Researcher: A glycine in a surface helix lies at the heart of the site on our target, a nuclear transport factor 2 family protein from Sphingomonadales.

The target sequence is MAITDDNLWQAERRLWMEGAAAYDELVAPDCVMVFPGIGTMDRAGAIAGIENAPRWQELDISETRLVRFGKDVAVLAYRAEARRGDDPAYTCHCSSTYRGADAGWHLIQHQQTVTD

The starting binder, a nanobody, is EVQLVESGGGLVQPGRSLTLSCAASGFSISDYSMGWYRQAPGKQRELVAAIGKTYIDYADSVKGRFTISRDNAKNSIYLQMNSLRPEDTALYYCAAFQLVSNGENYWGQGTQVTVSS

Modelled complex:
Amino acid sequence: MAITDDNLWQAERRLWMEGAAAYDELVAPDCVMVFPGIGTMDRAGAIAGIENAPRWQELDISETRLVRFGKDVAVLAYRAEARRGDDPAYTCHCSSTYRGADAGWHLIQHQQTVTD
Amino acid sequence: EVQLVESGGGLVQPGRSLTLSCAASGFSISDYSMGWYRQAPGKQRELVAAIGKTYIDYADSVKGRFTISRDNAKNSIYLQMNSLRPEDTALYYCAAFQLVSNGENYWGQGTQVTVSS
Repeated sequence: MAITDDNLWQAERRLWMEGAAAYDELVAPDCVMVFPGIGTMDRAGAIAGIENAPRWQELDISETRLVRFGKDVAVLAYRAEARRGDDPAYTCHCSSTYRGADAGWHLIQHQQTVTD
Repeated sequence: EVQLVESGGGLVQPGRSLTLSCAASGFSISDYSMGWYRQAPGKQRELVAAIGKTYIDYADSVKGRFTISRDNAKNSIYLQMNSLRPEDTALYYCAAFQLVSNGENYWGQGTQVTVSS
């Protein structure tokens, strides 16, 4: 089934805003992720790590690019600015790769690079 | 002052068991995901096990042999290491972290585990 660009951006927002439940639904079993300070994590490690993180209250996604490779791979690149409580904004440049298969579209790669 | 203090390392023979402990002070581990990392000489530090509220993850090389646990009341985490192999020899670190957060990550100083005949 084809996926729209908007649905991919919606999936990305859910991964930021909804915590472990979104990871459980949207992250492929073979996904690899890279987070600042923590390093490389697979799906189970990332889910374990996000469970105790406070939820983001605001997210701004900008400087967006989406590139498709054939009909079943999409790469998203963007700038994120996220806020919660009285904490300073968290800003980073990100990439995410989604793969379409019979079971739907799932994240197979994500990286965050923090900005100063 | 925030501290993570590991203990329980030592020299053991292959096939034996060890339990590592990590005691936290200066913060509550109930607000953090916790993990054990290890670093062997000449290698990069790698995740051994991570534990959140309900999710646990293990490196493939230790799956079935190692068990991570947390006791929020004692502000501590543990790593039960069974069927130890020479390749498990490393400095083992306790870590506290929150993914996708601008909060601090905390690291212990490490405890040495050496598996040798």

How do they meet?

Modeller: All structures and binding effects here are computed predictions, not measurements. Numbering runs sequentially along each chain, without an antibody scheme. The binder's CDR1 and CDR2 loops lie against the target helix from A44 to N52, which holds that glycine, G49. CDR3 covers G49 and reaches the target's hydrophobic F35, I38 and M41.

Researcher: Does Y32A/G52W/D57M/N105A in the binder weaken the interaction?

Modeller: Yes, it is predicted to weaken. The changes span all three CDRs, and the variant has no reliable placement on the target, so none can be singled out. The starting design remains the parent sequence, the best so far, on which each trial builds.

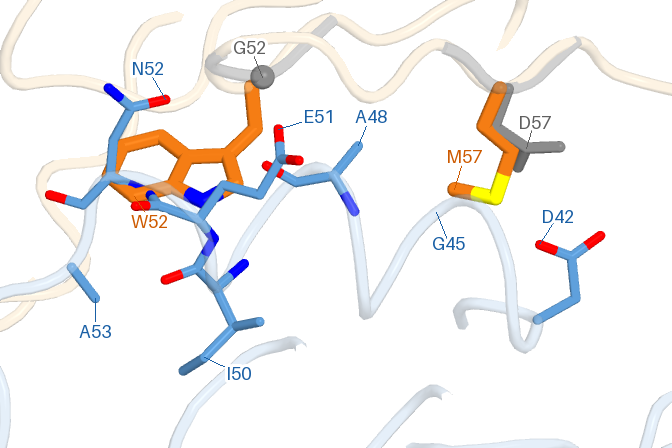
Binder changes G52W/D57M are overlaid on the parent's pose, with old side chains gray, new ones orange and target residues, including D42, A48 and E51, blue. Each close-up shows one of several predicted models, with close polar atoms joined by dashes; the discussion ignores those that don't recur across predictions.

Researcher: If we make D57A, do we lose affinity?

Modeller: No, we gain predicted affinity. In CDR2, D57 rests against target A44 and G45 and hydrogen-bonds to the G45 backbone, but it also sits near the target's negatively charged D42. Alanine keeps only the A44 contact. Relief from charge repulsion probably outweighs the lost hydrogen bond. D57A enters the parent sequence.

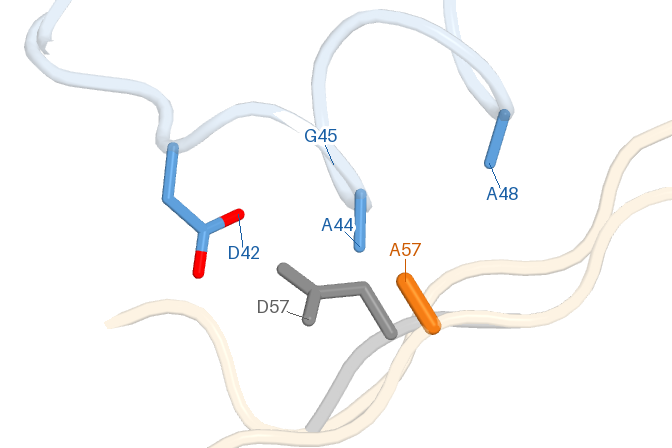
Binder change D57A is shown with target D42, A44, G45 and A48.

Researcher: Would S33R bind better or worse than the parent sequence?

Modeller: Far worse, by prediction. S33 in CDR1 sits against target G49, hydrogen-bonding to N52 and to the backbone of A48 and G49. With arginine, no convincing complex emerges. Its long side chain probably cannot fit so close to the helix.

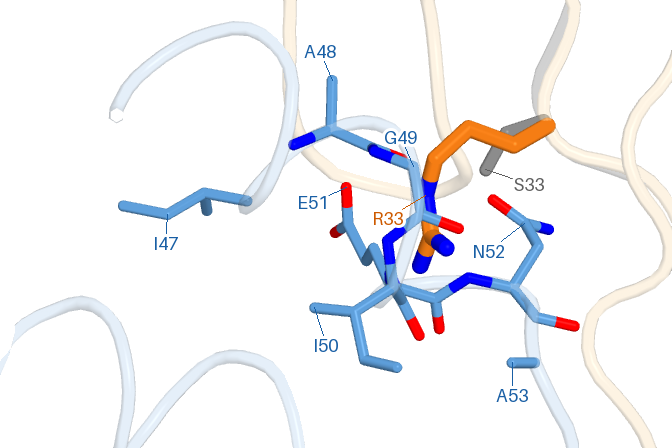
Binder change S33R is overlaid on the parent's pose beside target A48, G49 and N52.

Researcher: If we introduce K53Y, should we expect the binder to improve?

Modeller: No, expect no meaningful difference. Either residue at this CDR2 position leans on target E51 and bonds through its backbone to E51 and N52, which may explain the tolerance. Elsewhere, binder Y55 gains contact with target A20, while binder S33 loses its bond to N52. We keep lysine.

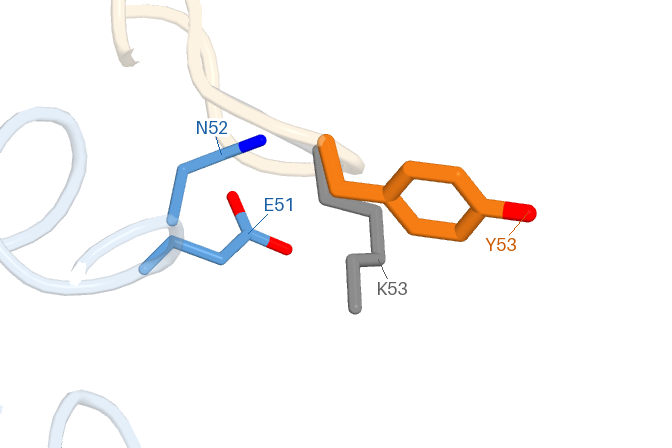
Binder change K53Y is shown with target E51 and N52.

Researcher: Is L99I worth synthesizing if my goal is tighter binding?

Modeller: Probably not; predicted binding looks unchanged. L99 in CDR3 nestles among target F35, M41, A46, G49 and I50, with a hydrogen bond between its backbone and that of G49. Isoleucine, similarly sized and hydrophobic, keeps all this and adds target I38, while binder V100 loses touch with I50. Leucine stays.

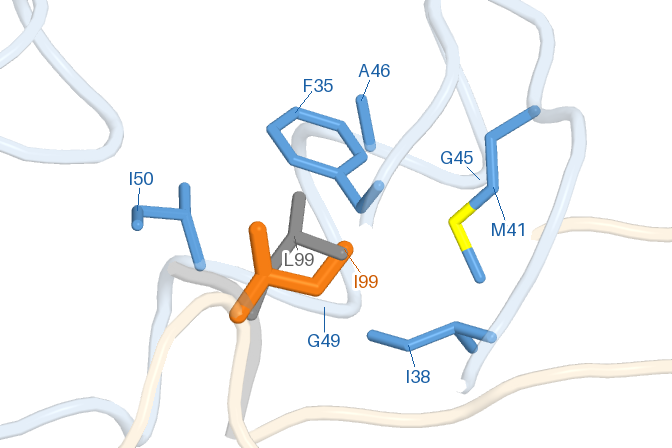
Binder change L99I is shown with target F35, I38, M41, G49 and I50.

Researcher: Does Y32L/F97R/L99Y/N102L weaken the interaction?

Modeller: Yes, the predicted weakening is large. In the parent sequence, F97 and L99 cover the hydrophobic patch around target M41, while N102 touches target Y90 and bonds to the P88 backbone. The variant's position is uncertain. A charge and a bulkier ring could disrupt that patch, but this trial cannot separate the four changes.

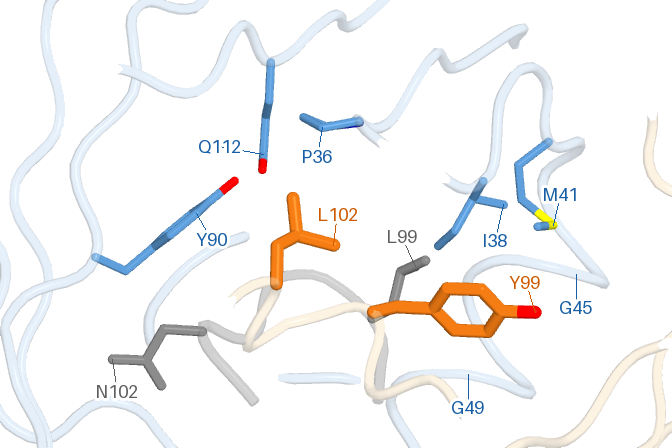
Binder changes L99Y/N102L are shown with target I38, M41, G49 and Y90.

Researcher: If we make Q98Y, do we lose affinity?

Modeller: No, computed affinity holds about level. Q98 in CDR3 touches target A53, and tyrosine extends that to N52 and P54. Binder Y37 and L99 also gain contacts, but binder V100 loses target I50, and binder S101 loses its bond to target R84. The gains and losses appear to cancel, so Q98 stays.

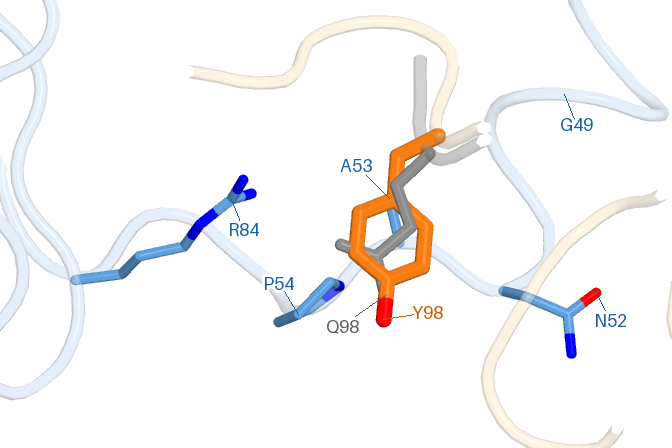
Binder change Q98Y is shown with target N52, A53, P54 and R84.

Researcher: Would F97H bind better or worse than the parent sequence?

Modeller: Much worse, the predictions say. F97 lays its ring against target I38, M41 and G49, and the histidine variant cannot be placed with confidence. A smaller, more polar ring is probably a poor partner for that nonpolar surface.

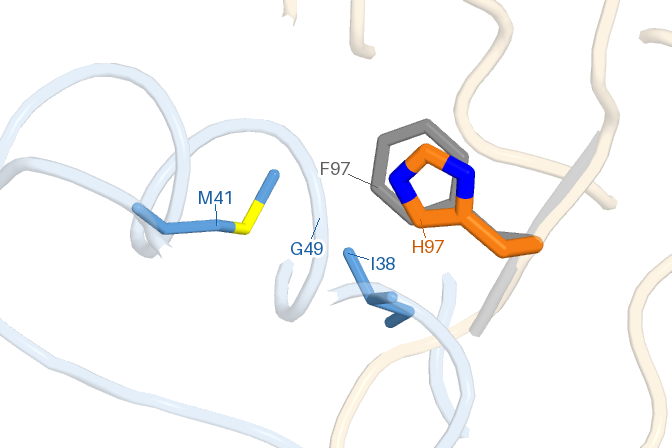
Binder change F97H is shown with target I38, M41 and G49.

Researcher: If we introduce Y55W, should we expect an improvement?

Modeller: No, expect a decline. Y55 in CDR2 lies along target I47, A48 and E51, and its backbone bonds to E51. Tryptophan leaves the binding arrangement unresolved; its larger ring system may fit poorly against the helix.

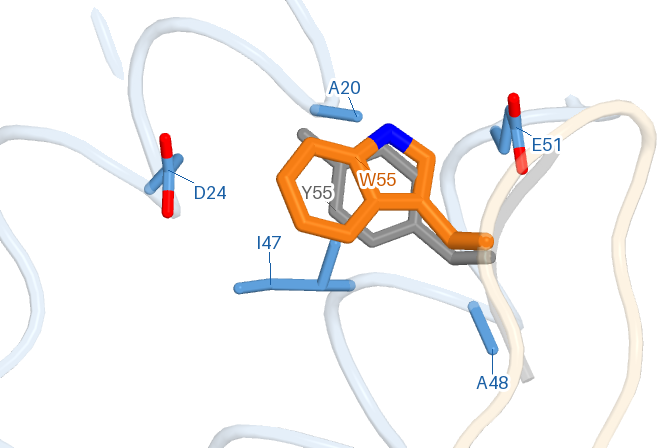
Binder change Y55W is shown with target D24, I47, A48 and E51.

Researcher: Is Y32L worth synthesizing for tighter binding?

Modeller: No, it is expected to bind far worse. Y32 in CDR1 only grazes target N52, and the variant has no dependable pose, so the contacts do not explain the loss. The tyrosine might support the shape of the binder's own loops.

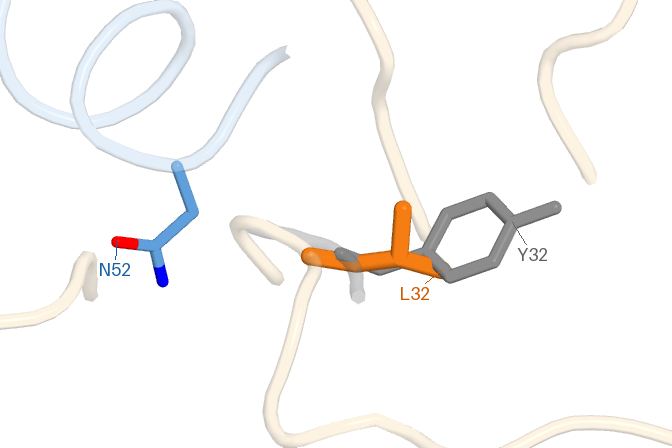
Binder change Y32L is shown with target N52.

Researcher: Does S33V weaken the interaction?

Modeller: Yes, sharply, according to the prediction. Valine is fairly small but lacks the hydroxyl that serine offers to target A48, G49 and N52, and no clear binding mode appears. Losing those hydrogen bonds is a plausible cause.

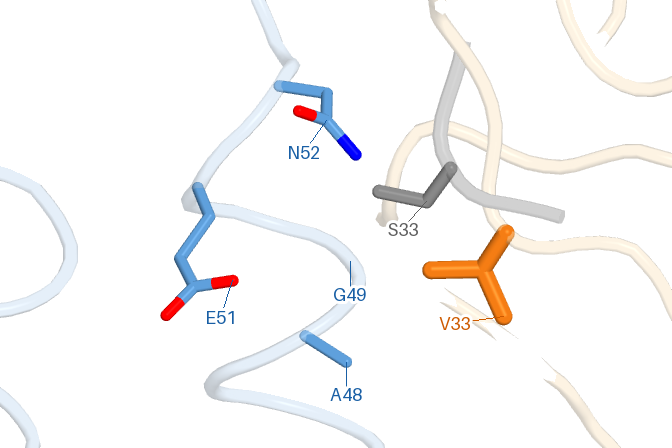
Binder change S33V is shown with target A48, G49 and N52.

Researcher: If we make S33N, do we lose affinity?

Modeller: Yes, predicted affinity falls steeply, again without a trustworthy placement. Asparagine can form hydrogen bonds, but its longer amide probably cannot reproduce the hydroxyl's geometry against the target backbone. Polarity alone seems insufficient.

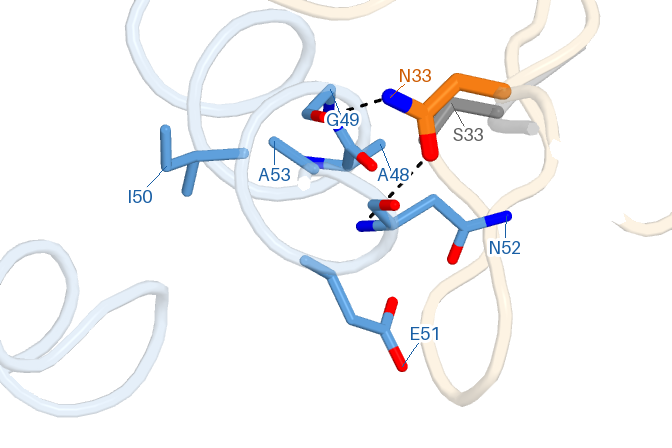
Binder change S33N is shown with target A48, G49, I50 and N52.

Researcher: Would G52H bind better or worse than the parent sequence?

Modeller: It is predicted to bind far worse. G52 in CDR2 just brushes target A48, E51 and N52, and the variant's contacts cannot be assigned reliably. Having no side chain may let glycine bring the loop close enough for its neighbours to bond to the helix.

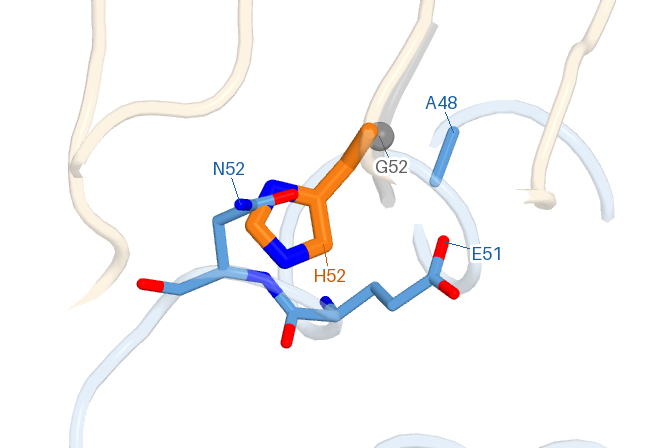
Binder change G52H is overlaid on the parent's pose beside target A48, E51 and N52.

Researcher: If we introduce I51T/Y55M/F97H/L99F, should we expect the binder to improve?

Modeller: No, expect a large decline. Binder I51 hardly reaches target A48, but Y55, F97 and L99 supply much of the packing on the helix and adjoining patch. No settled complex is predicted. F97H is very damaging alone and could suffice here, leaving the other changes' effects unknown.

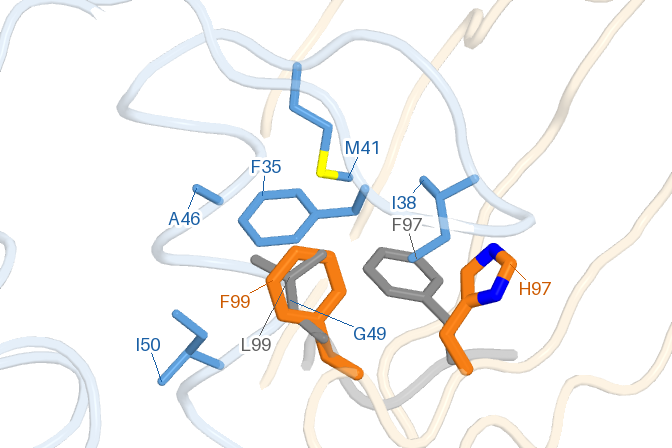
Binder changes F97H/L99F are shown with target F35, I38, M41 and I50.

Researcher: Is Y55R worth synthesizing for tighter binding?

Modeller: Yes, likely so; predicted binding is far better. Arginine preserves tyrosine's packing against target I47, A48 and E51 and its backbone bond, then adds salt bridges to target D24 and E51. That charge pairing, which neither tyrosine nor tryptophan offers, probably drives the gain. Elsewhere, binder V100 picks up target Q112 and binder L99 loses M41. Y55R joins D57A in the parent sequence.

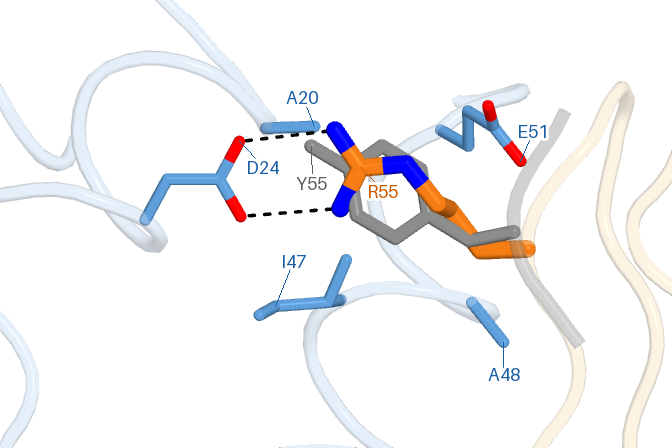
Binder change Y55R is shown with target D24, I47, A48 and E51.

Researcher: Does S33T/Q98R/V100E/N105D weaken the interaction?

Modeller: No, the modelled interaction tightens, and all four changes carry forward. Binder T33 retains a hydroxyl and serine's hydrogen bonds while adding packing against target A48. Binder R98 gives up glutamine's contacts with target A53 and P54 and finds no lasting partner.

Binder E100 keeps valine's contacts with target W16, I50, W56, Y90 and Q112, though not F35. It adds a salt bridge to the target's own R55, hydrogen bonds to W56 and Q112, and a backbone bond to R84, suggesting that this partly aromatic pocket also suits an acid.

Binder D105 trades packing against target I38 for a bond to its backbone, and framework residues Y37 and W107 now touch I38. Meanwhile, binder S30, F97 and L99 lose contacts with target N52, G49 and I38, respectively. No single change can take the credit.

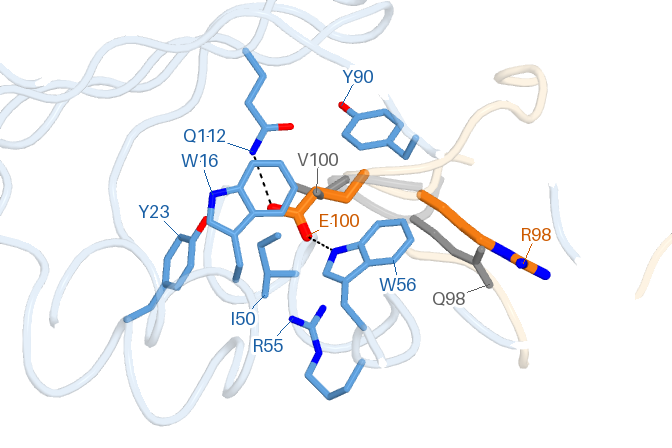
Binder changes Q98R/V100E are shown with target W16, R55, W56, Y90 and Q112.

Researcher: Which design ranks best overall?

Modeller: The one carrying S33T/Y55R/D57A/Q98R/V100E/N105D. It is predicted to bind far better than the start, with a confidently modelled interface.

Its sequence is EVQLVESGGGLVQPGRSLTLSCAASGFSISDYTMGWYRQAPGKQRELVAAIGKTRIAYADSVKGRFTISRDNAKNSIYLQMNSLRPEDTALYYCAAFRLESNGEDYWGQGTQVTVSS

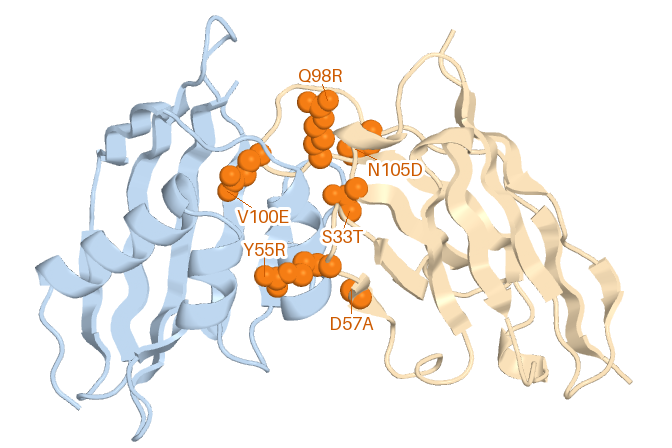
The whole final complex shows the target in pale blue, the binder in pale orange and side chains that differ from the start as orange spheres.

Researcher: What does this target want from a binder?

Modeller: Along the target helix, the predictions favor a small hydroxyl side chain at binder position 33, glycine at 52, and backbone hydrogen bonds from 53 to 55. They also favor charges that suit the acidic target surface: arginine at 55 near D24 and E51, and neutral alanine at 57 near D42.

In CDR3, they favor phenylalanine at 97 and leucine or isoleucine at 99 over the hydrophobic patch. Glutamate at 100 and aspartate at 105 find polar partners, though their support comes only from a combined trial. Binder positions 53 and 98 tolerate the replacements tried.

The predictions argue against replacing binder Y32 with leucine, losing the hydroxyl at 33, adding bulk at 52, or placing tryptophan at 55, an acid at 57 or a polar ring at 97. As binder Y32 and G52 suggest, light contact with the target does not make a position free to change.